Designing a minibinder for UPF0311 protein E5222_08330

The target is UPF0311 protein E5222_08330 from Erythrobacteraceae.

Target sequence: MQRIIIATAAALVLAAPASAQESARERIAEEYPELELVYVSRVNIGAPLTIGETARGNRRLIPITGGSFEGPEMRGEVLPMGWDWQLDRGDGCTQIIADYFLRTDDGAVINIVNAGTLCPPDADGNPRPARTSPVFEPPLGKYEWLGQGGFIGTIGFDPAASEPHVVITVYRAK

Starting binder, 66 residues: DDDDDEERIEAVMFLLQLAFKHYGPKGKEYVKVLAELYKDNPDFQEALKEFLKQYGLPDLLDLLRR

Computed backbone of the complex, before any changes:
């Protein structure tokens, strides 16, 4: 006389133990790169060239008309050429893709493609971070390190200056 | 040159639009600085007046020269 006992095995859905979770947080903190200032720039802009509504969104181009940059290891001018390819997206943000050139005071010409978003404030009315991910193409030599790492930019505004411009600050992830 | 002034005003007004997109109502501080900076520029004063009407900021119209 055998009774078949059907034992329902409870699925072992366990949260990671507290010690394992603390160890993961410790590893994440140790891998955080520090940010180092590369330069602060004033990027002069001209009047928008409006394309209007396209299949991708509302498109406009902002000409880069000059400017300057200065930092601990590099300084010079923003060349009066290039464009910021802006796109107003369906989420209310503006995509920014600025493709332009720097010339250092010792004569190097460097391309930068600075991409990011400019979004309206959150539901509580707080501004959202305005951050970019610049990618550089430097000549080999003194400035080649610009092609060898990760960079973060910020976008700021300074209405007091005589030329219309945005303030772009660039940091290197160490 | 009048063409240069028109382009400069258009660029400044566009920067103001970007600032309001980013900051929301807190962008009104930029209106105050720009109104003083361009207080003697009638074309700018008119452009700023139209901006303030468009963005529903009539309380700032007092910053404009008449």
């Amino acid at each position: 006389m055998q009774r078949i006992i059907i034992a329902t095995a409870a699925a072992l859905v366990l949260a990671a133990p507290a010690s394992a979770q603390e160890s993961a947080r410790e590893r994440i903190a140790e891998e955080y790169p520090e940010l180092e200032l590369v330069y602060v720039s004033r990027v002069n802009i001209g009047a928008p060239l409006t394309i209007g509504e396209t299949a991708r969104g509302n498109r406009r181009l902002i000409p880069i008309t000059g400017g300057s940059f200065e930092g601990p290891e590099m300084r010079g001018e923003v060349l009066p050429m290039g464009w910021d390819w802006q796109l107003d997206r369906g989420d209310g943000c503006t995509q920014i893709i600025a493709d332009y050139f720097l010339r250092t005071d010792d004569g190097a010409v460097i391309n930068i493609v600075n991409a990011g978003t400019l979004c309206p404030p959150d539901a509580d009315g707080n501004p959202r971070p305005a951050r970019t991910s610049p990618v550089f193409e430097p000549p080999l030599g003194k400035y080649e390190w610009l092609g060898q790492g990760g960079f973060i930019g910020t976008i700021g505004f300074d209405p007091a200056a005589s030329e219309p411009h945005v303030v772009i600050t660039v940091y290197r992830a160490k | 040159d009048d063409d240069d002034d028109e382009e400069r005003i258009e660029a400044v007004m566009f920067l103001l639009q970007l600032a309001f997109k980013h900051y929301g109502p807190k962008g009104k501080e930029y209106v105050k600085v720009l109104a003083e900076l361009y207080k003697d520029n009638p074309d700018f004063q008119e452009a700023l007046k139209e901006f303030l009407k468009q963005y529903g900021l009539p309380d700032l119209l007092d910053l404009l020269r008449r």

Every structure and binding outcome here is a prediction, and none has been checked by experiment.

Step 1. What happens with F14S, L18F and L34V? On the binder's first helix, F14 rests against target P48, R60, I62 and Q86, and L18 against target L118 and F157. On its second helix, L34 meets target P159. Result: computed binding goes down sharply, and the starting design remains the running best. The variant cannot be placed reliably on the target. Trading a broad ring for a small polar serine may contribute, but the three changes cannot be separated.

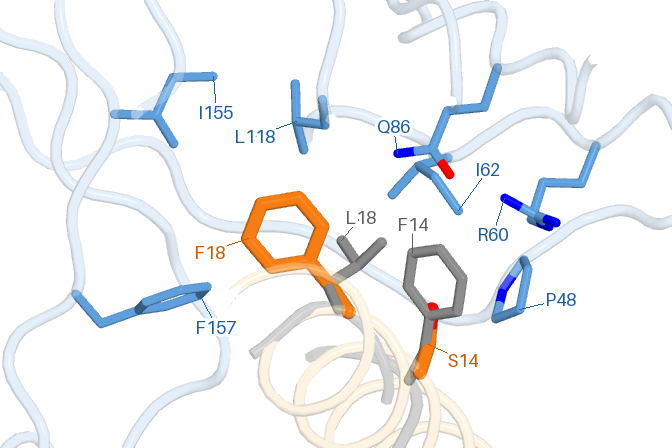
L18F and F14S near target P48, R60, L118 and F157, with old side chains in gray, new ones in orange and target residues in blue. Each close-up shows one of several predicted models, with close polar atoms joined by dashes; only those that persist from model to model count as bonds in the text.

Step 2. How do E7D, R8Y, F14A and L37I fare? Binder R8 forms a salt bridge with target E163 and touches P164, while F14 covers the patch around target P48. E7 only grazes target A47, and L37 the target's P159 loop. Result: a large drop in computed binding. No dependable arrangement of the two chains emerges, so contacts cannot explain the loss.

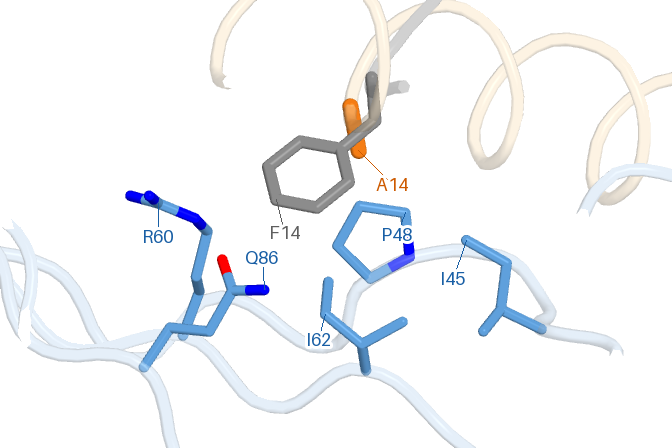
F14A beside target I45, P48, R60, I62 and Q86.

Step 3. What about E10F, A19L and H22A, all on the first helix? E10 lies against target A47 and P48, A19 against target F157, and H22 against target L118. Result: computed binding goes far down, and the binder's position becomes uncertain. Removing the ring at position 22 could leave target L118 less covered, though either companion change might matter as much.

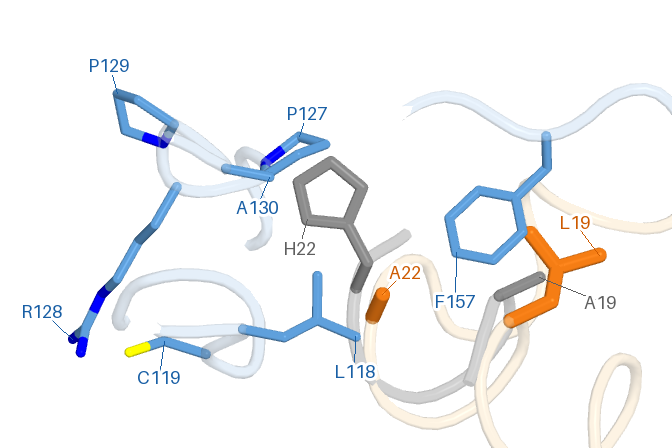
H22A and A19L, overlaid on the earlier design's pose, near target L118, C119 and F157.

Step 4. Where do L18A, K21Q, G24H and L37A lead? Binder L18 touches target L118 and F157, and K21 hydrogen-bonds to target T94 and the G92 backbone. G24 just reaches target P121, and L37 skims the P159 loop. Result: computed binding goes down. A18 has no lasting contact, Q21 loses the hydrogen bonds, and binder L15 slips off target I45 and P164. These losses probably outweigh gains such as the new H24 meeting target F157.

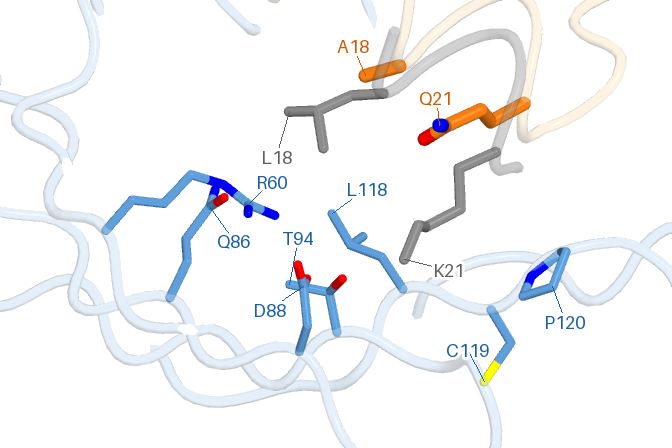
K21Q and L18A near target D88, T94, L118 and P120.

Step 5. What comes of R8L, Y23F, Y30N and D62K? Binder R8 pairs with target E163. Y23, in the loop after the first helix, touches target P127 and F157, and Y30, on the second helix, touches target F157 and P159. D62, on the fourth helix, has no regular partner. Result: computed binding falls steeply, with no trustworthy placement. Losing the Y30 ring from a nonpolar surface is one plausible cause.

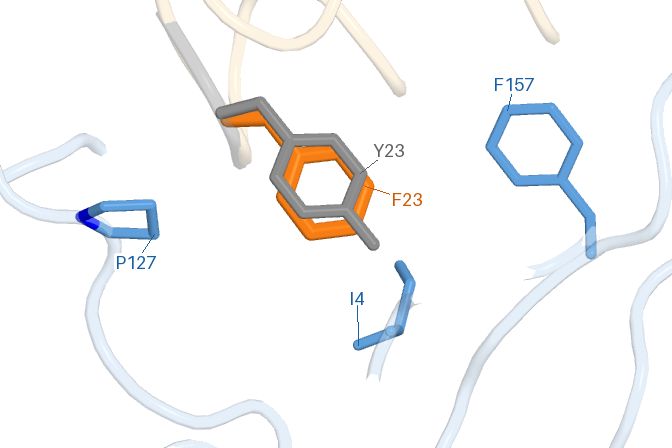
Y23F with target P127 and F157.

Step 6. How does the binder respond to E7Q, A19I and L34Y? E7 brushes target A47, A19 offers only a methyl group to target F157, and L34 sits on target P159. Result: computed binding goes up, and all three changes enter the running best. Q7 still brushes A47, I19 meets F157, and Y34 lies lightly along target A161, S162, E163 and H165. Binder L37 gains target S162, although L15 loses target I45 and H165. Isoleucine may cover the F157 ring better than alanine, but its share is not isolated.

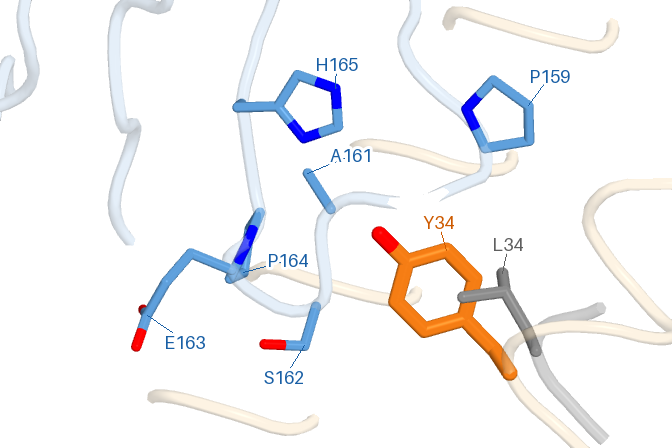
L34Y beside target P159, A161, S162, E163 and H165.

Step 7. What do E10D, K21L and Y23A do to this new running best? E10 touches target A47 and P48. K21 hydrogen-bonds to target G92 and T94 and leans on L118 and C119, while Y23 meets target P127 and F157. Result: computed binding goes down a long way, and the modelled complex is unreliable. Cutting Y23 back to a methyl may remove useful cover from F157.

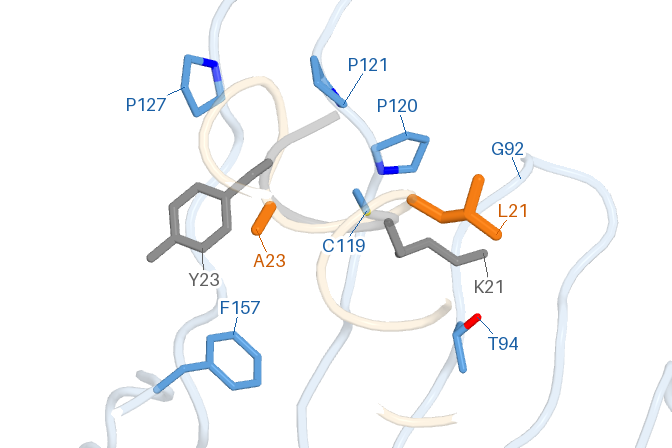
K21L and Y23A near target G92, T94, P127 and F157.

Step 8. What follows from L15I, L18H and I19L? All three original residues touch target F157 from the first helix, with L15 also reaching target P164 and L18 target L118. Result: a steep fall in computed binding, without a clear docking position. Histidine may be too polar for this greasy patch. Leucine and isoleucine also branch differently, so swapping them can alter the fit even at equal size.

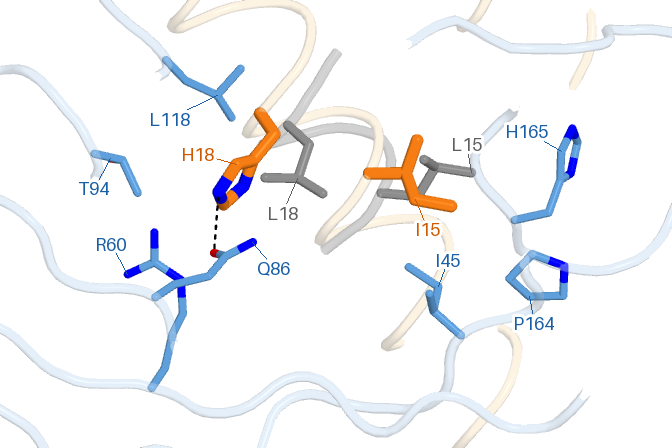
L15I and L18H among target I45, L118, P164 and H165.

Step 9. How do E10I, V12I and Y23F compare? Binder E10 contacts target A47 and P48, V12 contacts target P164, and Y23 contacts target P127 and F157. Result: computed binding goes down. I10 holds only A47, while I12 and F23 keep their predecessors' partners. Binder K21 gains a salt bridge to target D88 but leaves L118, and binder L18 leaves target F157. The lost nonpolar contact may be worth more than the new charge pair.

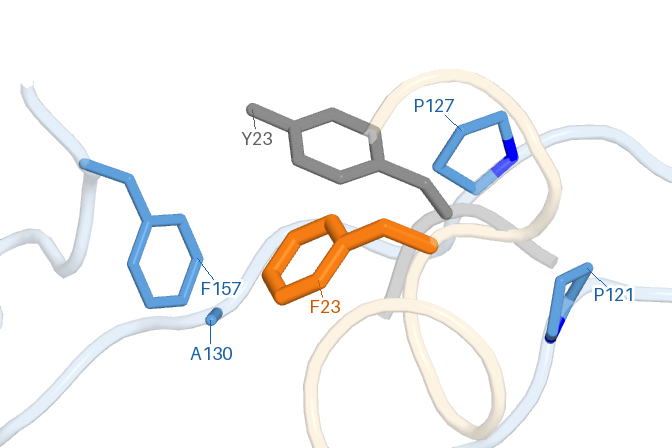
Y23F near target P121, P127, A130 and F157.

Step 10. What is the effect of A11E, V12A and V33M? A11 tucks against target G46 and P164, V12 shares P164, and V33 on the second helix touches target P159. Result: computed binding drops heavily, and the binder finds no convincing position. A long, charged glutamate may fit poorly where the helix passes so near the target, though the other changes could contribute.

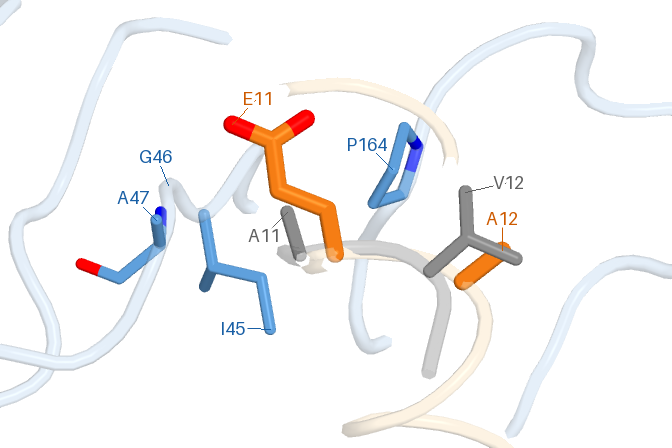
A11E and V12A beside target I45, G46, A47 and P164.

Step 11. And I19V, K21R and Y23P? Binder I19 and Y23 both touch target F157, and K21 supplies the hydrogen bonds to target G92 and T94. Result: computed binding goes down sharply, leaving no reliable contacts to inspect. Valine and proline both offer F157 less surface, and proline restricts the loop's backbone, either of which could matter.

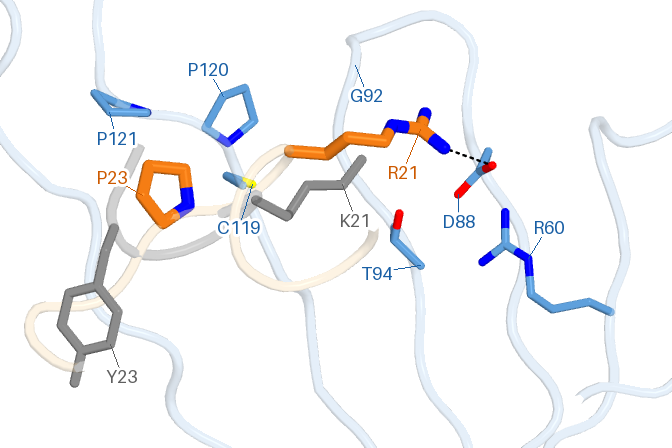
K21R and Y23P near target D88, G92, T94 and P121.

Step 12. What happens when R8L, L18F, H22F and G24P come together? R8 makes the salt bridge to target E163, L18 touches target L118 and F157, and H22 touches L118. G24, at the start of the second helix, grazes target P121. Result: computed binding goes up, and all four changes are carried forward. L8 rests on target P164, F18 retains L118 and F157, F22 spreads over target T94, L118, C119 and P120, and P24 settles against P121. Binder L15 also regains target I45. Both the salt bridge and K21's hydrogen bonds disappear, suggesting that well-fitted nonpolar surface can more than replace them.

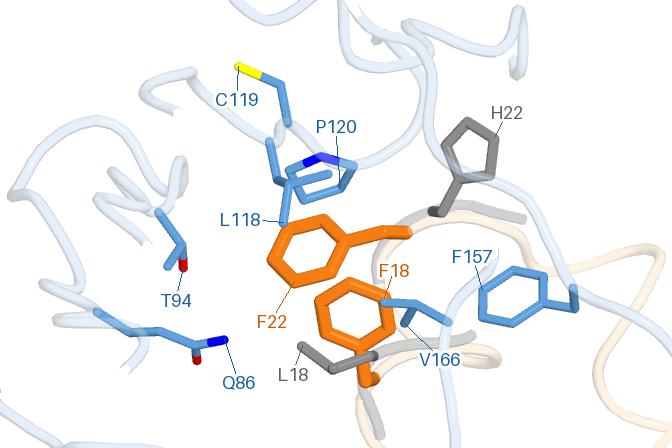
H22F and L18F with target T94, L118, C119, P120 and F157.

Step 13. Where do L8A, E10D, F14L and V33Y take the design? L8 sits on target P164, E10 on target A47 and P48, F14 on target P48, R60 and I62, and V33 on target P159. Result: far down in computed binding. A8 loses its hold, D10 keeps only A47, and L14 gives up R60. Y33 meets target S162 instead of P159, and binder L15 leaves target I45. Thinner contact with the target's prolines may be part of the cost.

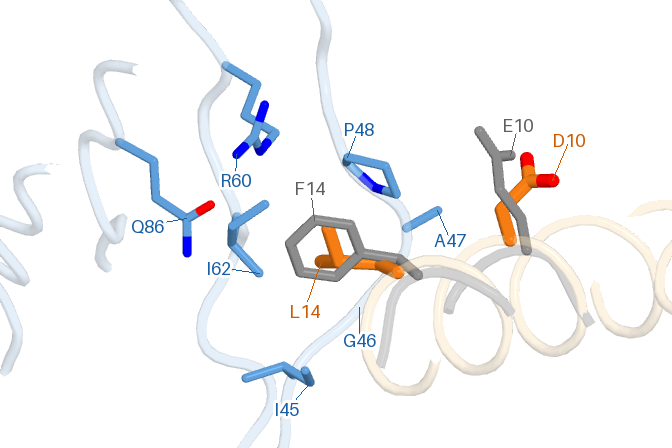
F14L and E10D near target A47, P48, R60 and I62.

Step 14. What do A11I, L15V, F18M and K21H bring? A11 fits against target G46 and P164, and L15 against target I45, F157 and P164. F18 covers target L118 and F157, while K21 now touches target P120. Result: computed binding goes down by a wide margin. I11 adds target A47 and H21 keeps P120, but V15 and M18 make only glancing contacts, and binder E10 and V12 lose their partners. Extra bulk at 11 may push the helix away just as valine shortens its reach.

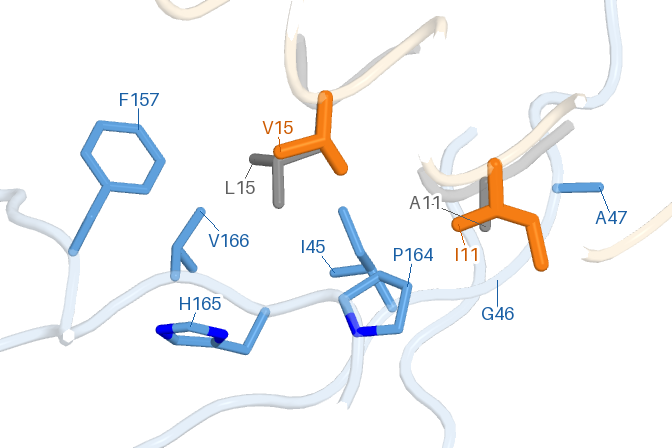
A11I and L15V among target I45, G46, A47, F157 and P164.

Step 15. How about L15A, F18S, F22Y and Y23T? Binder L15, F18 and Y23 surround target F157, and F22 lies across target T94, L118, C119 and P120. Result: computed binding suffers a large fall. Y22 adds a hydrogen bond to T94, but A15 and T23 scarcely reach the target and S18 has no stable contact. The added bond probably cannot repay so much lost hydrophobic surface.

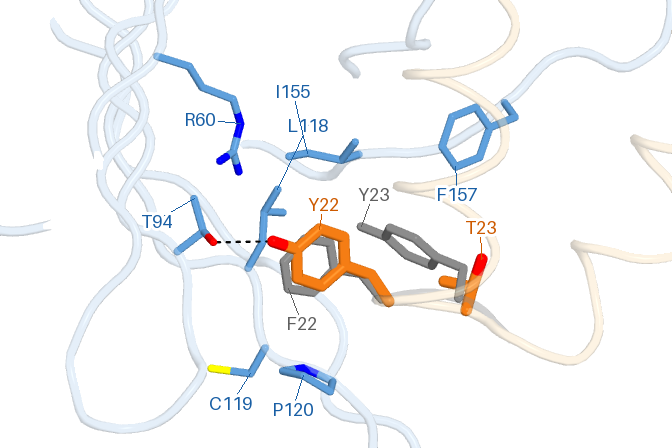
F22Y and Y23T near target T94, L118, P120 and F157.

Step 16. What follows Y23L, P24R and E29L, around the start of the second helix? Y23 touches target L118 and F157, P24 rests on target P121, and E29 skims target P159. Result: computed binding goes down steeply. L23 keeps only F157, R24 finds no lasting partner, and L29 stays at the margin. Binder Y38 also loses a hydrogen bond to the target S162 backbone. The aromatic ring and rigid proline may help shape this corner to fit.

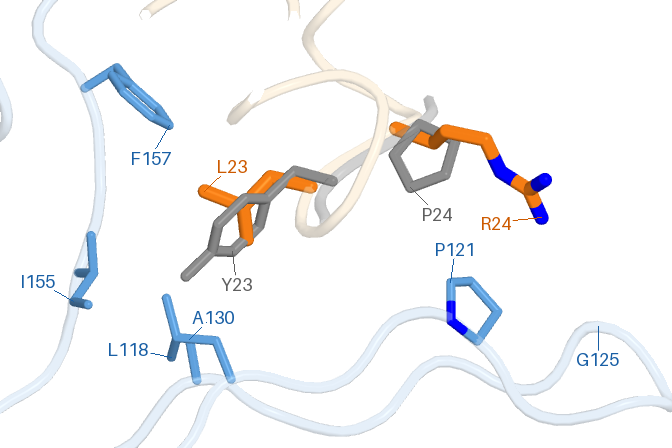
Y23L and P24R with target L118, P121, A130 and F157.

Step 17. How do F14A, Y23F and L37A turn out? F14 covers target P48, R60 and I62, Y23 touches target L118 and F157, and L37 meets target S162. Result: computed binding goes up, and all three changes join the running best. A14 keeps only P48 and A37 just brushes S162, while F23 nestles against target A130, I155 and F157. Binder Y30 gains target D158, and Y34 gains S162. Dropping the hydroxyl may let the ring at 23 settle into a nonpolar hollow. Yet each of these changes also appears in an earlier losing step, so their value seems to depend on the surrounding sequence.

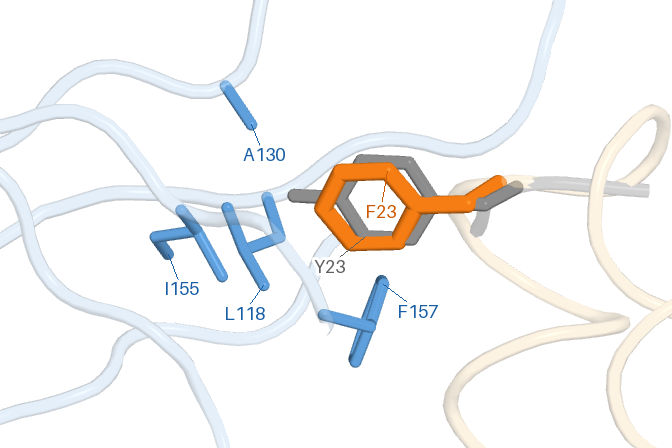
Y23F among target L118, A130, I155 and F157.

The best design overall comes from step 17, with computed binding far above the start. It carries E7Q, R8L, F14A, L18F, A19I, H22F, Y23F, G24P, L34Y and L37A.

Final sequence: DDDDDEQLIEAVMALLQFIFKFFPPKGKEYVKVYAEAYKDNPDFQEALKEFLKQYGLPDLLDLLRR

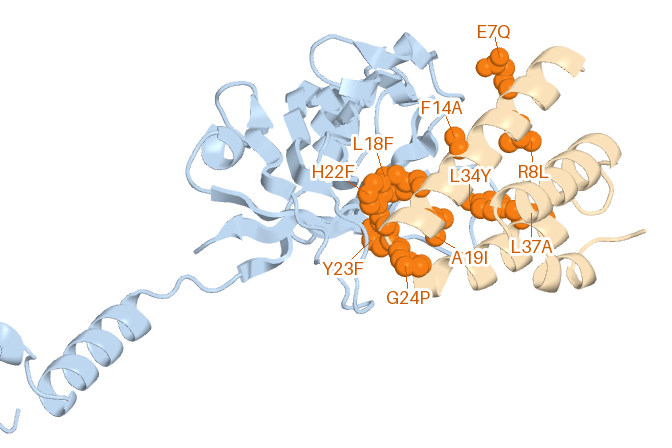
The whole final complex, with the target in pale blue, the binder in pale orange and side chains that differ from the start as orange spheres.

So what does this target want from a binder? The predictions favor a hydrophobic face centered on target L118 and F157. Phenylalanines at binder positions 18, 22 and 23 and isoleucine at 19 cover that region, with proline at 24 against target P121. Earlier on the first helix, they favor leucines at 8 and 15, a small alanine at 11 and valine at 12, all gathered around target P164. On the second helix, Y30 and V33 cover target P159 and Y34 meets target S162, while Y30 and Y38 hydrogen-bond to the target backbone at F157 and S162, respectively.

The best predicted interface does without the salt bridge from binder position 8, the hydrogen bonds from 21 and the large ring at 14. The predictions disfavor combinations that shrink 15, put small or polar residues at 18, add bulk or charge at 11, or remove the aromatic ring at 22, 23 or 30. Because every step alters several residues, these preferences are best read as a description of one well-fitted surface, with no single change proven to help alone.